Designing a minibinder against thioredoxin

The target was a thioredoxin from Gammaproteobacteria: MIIACPGCNSLNRLPPDKPAQQANCGKCKQPLFQGKALELSSSNFAAHAQKSELPLVVDFWASWCGPCQSFAPVFSQAASELEPYFRFGKINTEQQQALAAQFNIRSIPTLMVFKQGKVVAQQAGAFPKQAFYQWLSQYK

The starting design was a 91-residue minibinder: HYFDENVDRARLRRLEREFRRRKEEFERSGASVEEGRAYLRESIEELRRVGLRSLYEEFSRNFDALKSPLIVRLFFANMLQYMREALGIPQ

The site comprised target residues S63, W64, G66 and P67, around the WCGPC active-site motif, together with T93, E94, Q97, A100 and the loop from N104 to I108. All structures and binding effects described here were inferred by computation, not observed. Each variant was made by mutating the incumbent, the best binder so far, and was compared with it.

(1) Y82I changed helix 4 of the starting design, which had no reliable pose from which to read contacts. Predicted affinity rose, and the variant became the incumbent. I82 only grazed target P67, too slight a contact to explain the gain; removing the bulky tyrosine may have mattered more.

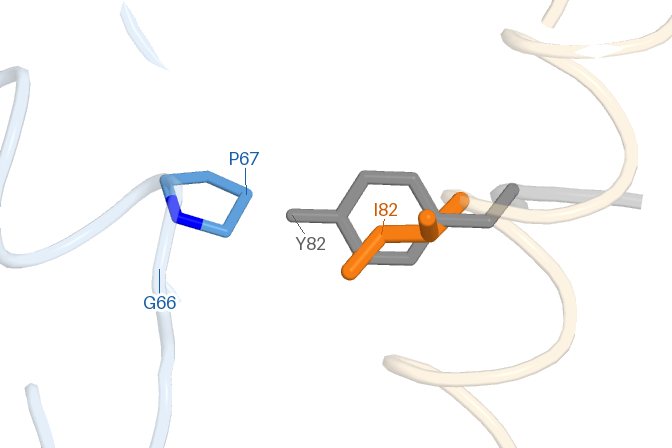
Y82I beside target G66 and P67, with the old side chain gray, the new one orange and target residues blue. Dashes in these pictures mark polar contacts in a single prediction; the text goes by what most predictions agree on, which may be fewer bonds.

(2) N62R, L70E and I71A came together. In helix 3, N62 lay against target W64; in helix 4, L70 touched target Q97, and I71 touched both Q97 and E94. The variant ranked far lower and could not be placed reliably. Losing two neighboring hydrophobic side chains was one plausible cause.

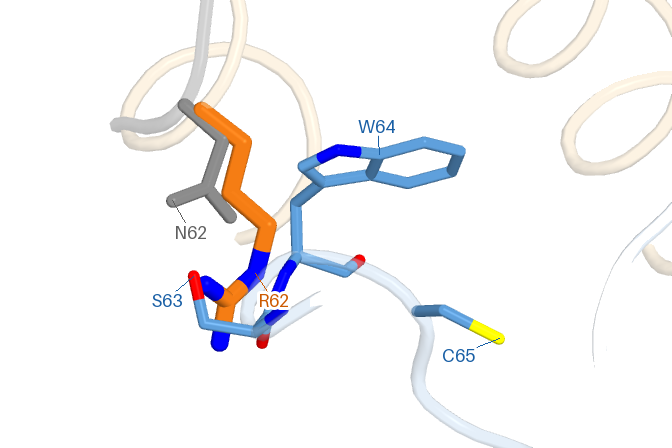
N62R near target S63, W64 and C65, overlaid on the incumbent's pose.

(3) A65S, I71L, L74I and F75L were chemically conservative. A65 brushed target W64 and E94, I71 met E94 and Q97, and F75 rested on W64. L74 nestled among target W64, T93, I105, R106 and S107. The predicted effect was strongly negative, with no dependable pose. All three helix 4 replacements were hydrophobic, so shape may have mattered as well as polarity.

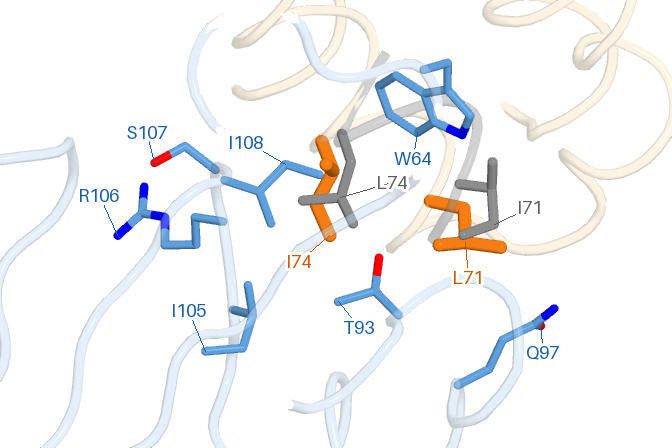
L74I and I71L with target W64, T93, Q97 and I105 to I108.

(4) S68R, L70F, A77Y and I82D replaced a loop serine hydrogen-bonded to target Q97 and helix 4 residues touching target Q97, S107 and, lightly, P67. Predicted affinity fell steeply, and the binding mode became uncertain. Three side chains had grown, possibly crowding the interface.

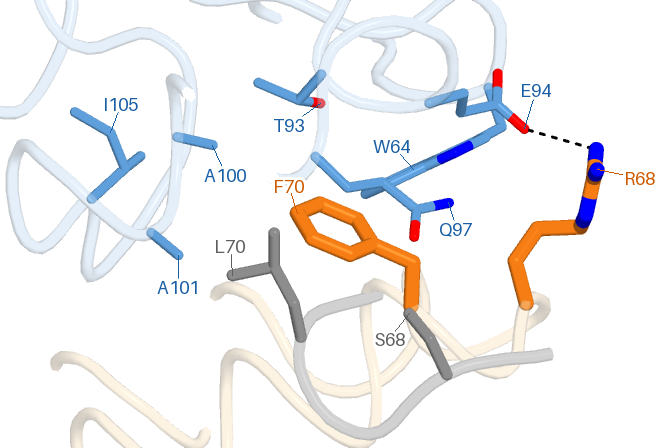
L70F and S68R near target W64, E94, Q97 and A100.

(5) N62H, I71M and F75L altered two residues leaning on target W64 and the isoleucine beside target E94 and Q97. This variant ranked lower and lacked a trustworthy pose. It shared F75L with variant 3, which cast suspicion on the loss of the aromatic ring without isolating it.

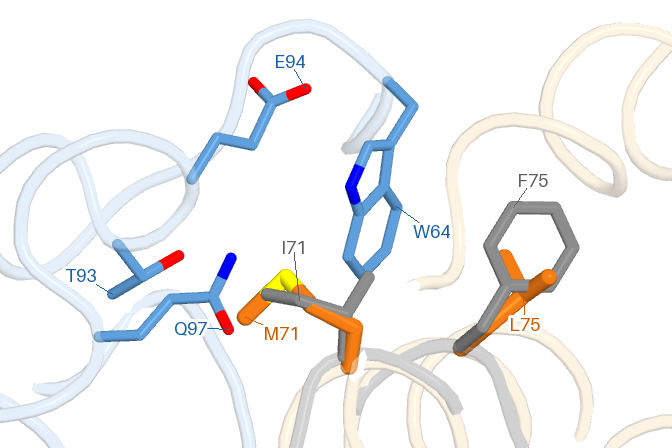
I71M and F75L with target W64, T93, E94 and Q97.

(6) E58G, R73Q and N78D spanned helices 3 and 4. E58 skimmed target W64 and G66, and N78 packed against W64. R73 hydrogen-bonded to the backbone of target I105, close to the like charge of R106. The modelled interface deteriorated severely, leaving no clear pose. A helix-weakening glycine, a lost hydrogen bond or the new carboxylate could each have contributed.

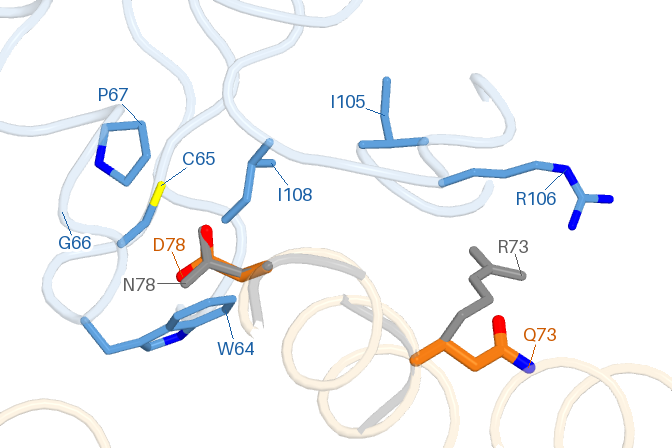
N78D and R73Q near target W64, I105 and R106, overlaid on the incumbent's pose.

(7) R14S, N62Y and L74F changed a helix 1 arginine without lasting target contact, the asparagine on target W64, and the leucine between W64, T93 and the I105 loop. The set was predicted to be highly deleterious, and its placement was unresolved. Aromatic rings may have been too large for these spaces.

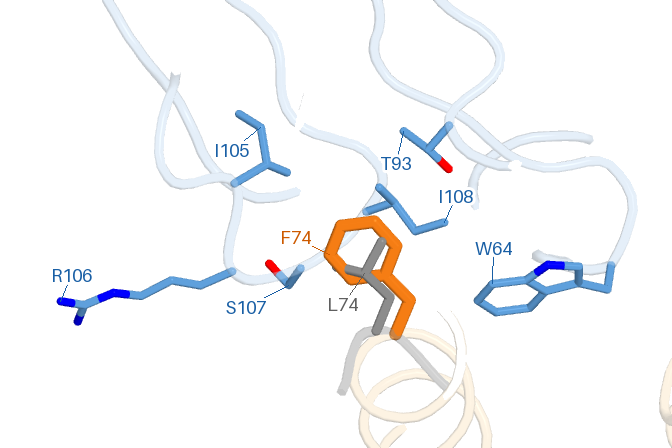
L74F among target W64, T93 and I105 to I108.

(8) N78D was made alone, at the helix 4 asparagine lying against target W64. Predicted affinity dropped sharply, and no reliable pose remained. This mutation could therefore have sufficed to undermine variant 6. Aspartate is nearly the same shape as asparagine, so the likely cost was holding a negative charge against the tryptophan ring, partly shielded from water.

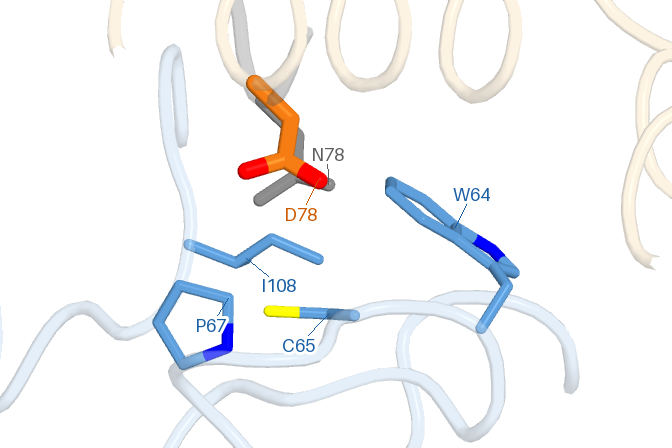
N78D with target W64, C65, P67 and I108.

(9) I71S, R73E, L74V and F75Y all lay in helix 4. The old residues touched, respectively, target E94 and Q97, the I105 backbone, the pocket between W64 and the I105 loop, and W64 itself. The variant ranked much lower, without a settled pose. Glutamate might have suited nearby target R106, but it could not donate arginine's hydrogen bond, and the smaller residues probably weakened packing.

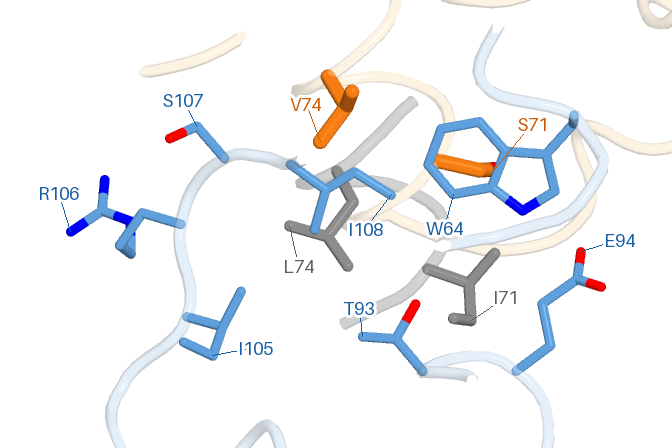
L74V and I71S near target W64, T93, E94 and I105.

(10) F19Q and A31G, at positions without persistent target contact, accompanied A65K and S68T. A65 just reached target W64 and E94, while S68 hydrogen-bonded to Q97. The modelled interface improved, and all four mutations were carried forward. K65 formed a salt bridge with target E94 and a hydrogen bond to S63. T68 preserved the Q97 bond, and binder R73 now packed against target R106. Charge pairing offered the clearest explanation, although A65K was not tested alone.

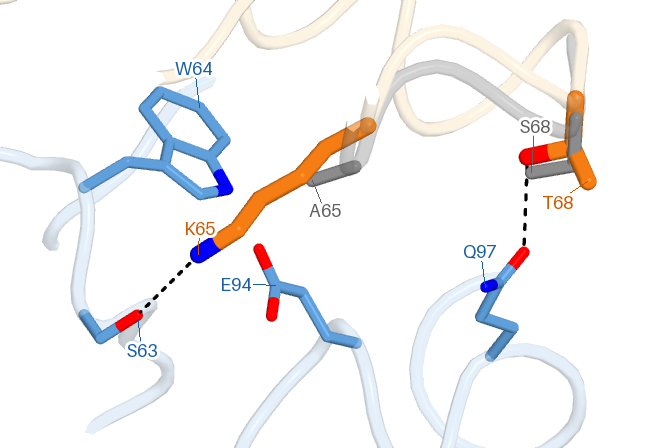
A65K and S68T with target S63, W64, E94 and Q97.

(11) I71Q, A77V and Q81M ran along helix 4, where I71 met target E94 and Q97, A77 sat against S107, and Q81 lightly touched P67 and I108. The predicted effect was heavily negative, and the pose became ambiguous. Polarity at 71 or branching at 77 may have disrupted the fit.

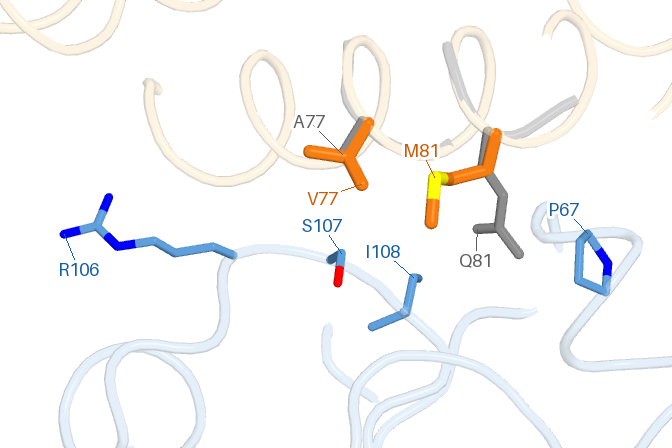
A77V and Q81M near target P67 and R106 to I108, overlaid on the incumbent's pose.

(12) Y2M, K65M, L70A and I82H replaced a tyrosine grazing target G66, the lysine bonded to S63 and E94, and residues resting on Q97 and P67. Predicted affinity fell a long way, with no convincing placement. Methionine has much of lysine's reach but none of its charge, so the missing salt bridge may have contributed.

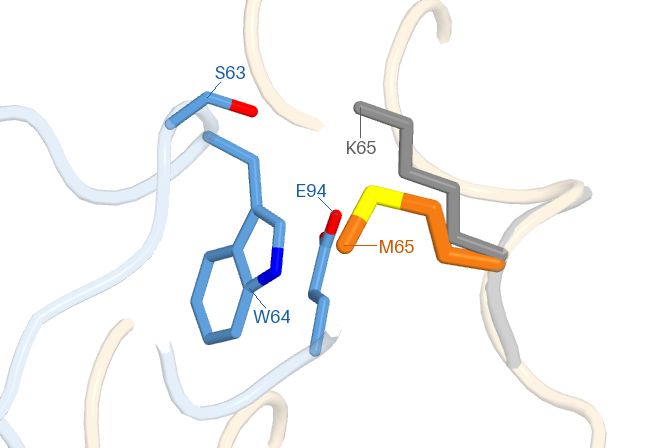
K65M near target S63, W64 and E94, overlaid on the incumbent's pose.

(13) L66A, N78S and I82E changed a loop leucine with no stable target contact and the helix 4 residues lying on target W64 and P67. Together they were predicted to be strongly beneficial, giving a new incumbent. S78 still packed against target W64, E82 only brushed G66 and P67, and binder L74 gained contact with target T93. A small, neutral residue at 78 may have let the helix seat better, but the contacts did not reveal which mutation was responsible.

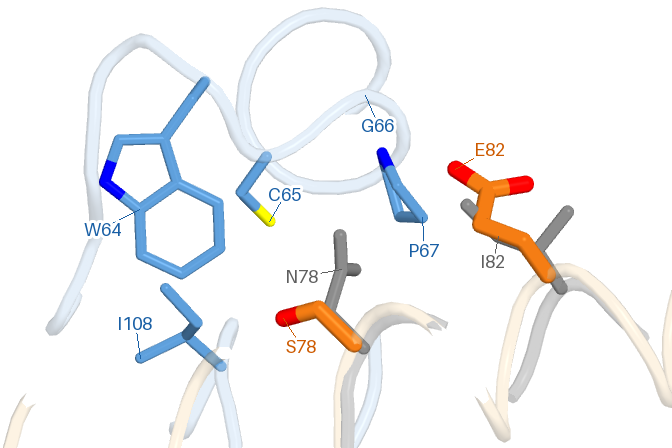
N78S and I82E with target W64 to P67 and I108.

(14) S78Y alone replaced the serine against target W64. The variant ranked lower. Y78 packed against target W64, C65 and P67 and hydrogen-bonded to the G66 backbone, while binder T68 added packing with Q97. However, binder F59 lost contact with target W64, and binder R73 stopped packing against R106. The large ring apparently made its contacts at the expense of the fit elsewhere.

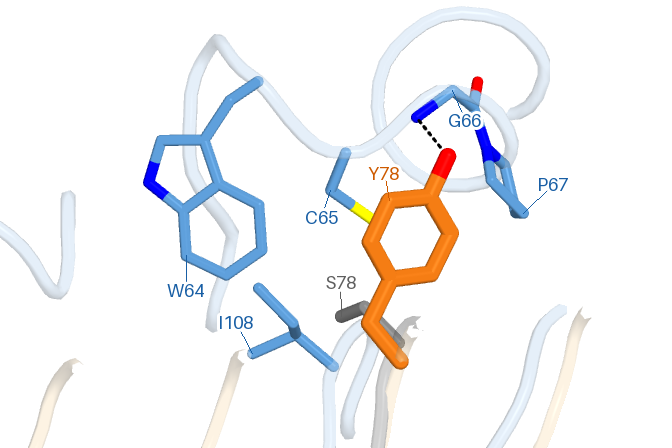
S78Y with target W64 to P67 and I108.

(15) E58L, K65P and L70E altered residues that leaned on target W64, paired with E94 and touched Q97, respectively. The modelled interface deteriorated drastically, and no pose could be trusted. Proline removed the charge at 65 and probably distorted helix 3; L70E had also appeared in variant 2.

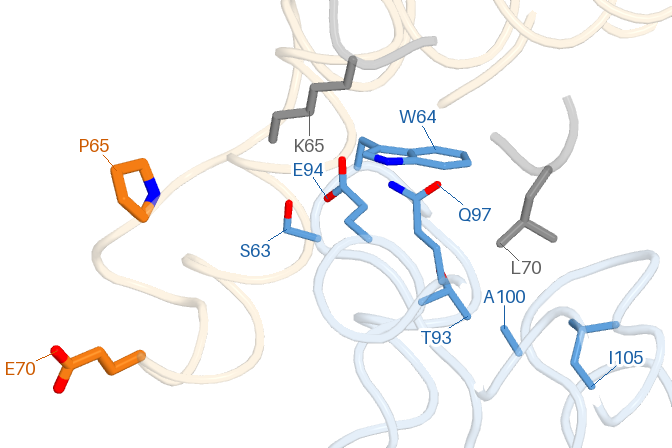
L70E and K65P near target W64, E94 and Q97, overlaid on the incumbent's pose.

(16) E34A, T68S and E82Y changed a helix 2 glutamate without sustained target contact, the threonine bonded to target Q97, and the glutamate skimming G66 and P67. Predicted affinity fell greatly. S68 retained the Q97 bond, while Y82 packed against target G66 and P67 and hydrogen-bonded to the G66 backbone. These contacts did not explain the decline, though variant 1 had also disfavored tyrosine at 82.

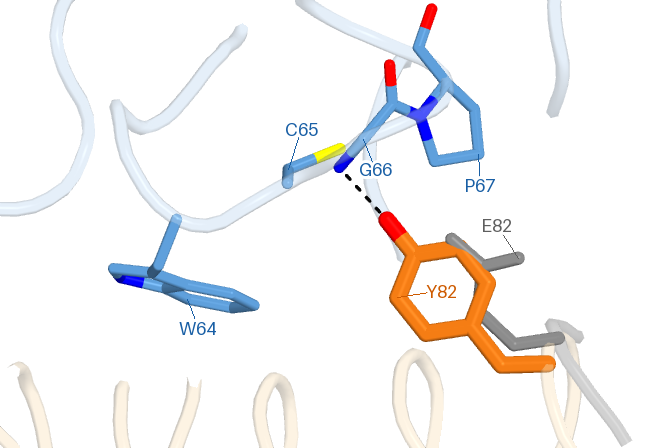
E82Y with target W64, C65, G66 and P67.

Variant 13 was the best design overall, ranking far higher than the start and with a confidently predicted interface. It carried F19Q, A31G, A65K, L66A, S68T, N78S and Y82E: HYFDENVDRARLRRLEREQRRRKEEFERSGGSVEEGRAYLRESIEELRRVGLRSLYEEFSRNFDKAKTPLIVRLFFASMLQEMREALGIPQ

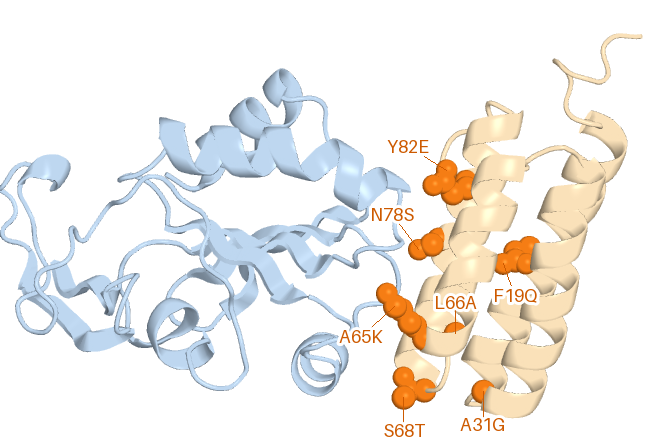
The final complex, with the target pale blue, the binder pale orange and side chains differing from the start as orange spheres.

The predictions favored a binder that surrounded target W64 with E58, F59, N62, L74, F75 and S78. Binder L74 was central, also reaching target T93 and I105 through I108. Hydrophobic L70 and I71 covered target Q97, and small A77 fitted against S107. Polar contacts completed the interface: binder K65 paired with target E94, binder E27 with R106, the T68 hydroxyl with Q97, and R73 with the I105 backbone.

Most of these preferences were inferred from contacts and grouped mutations. The clearest evidence concerned binder position 78, where the predictions favored a small, neutral side chain over aspartate or tyrosine, and position 82, where they disfavored tyrosine. More tentatively, they argued against reshaping 70, 71, 74 and 75, enlarging 77 or removing the positive charge at 65. Extra contacts from a large side chain did not in themselves raise predicted affinity.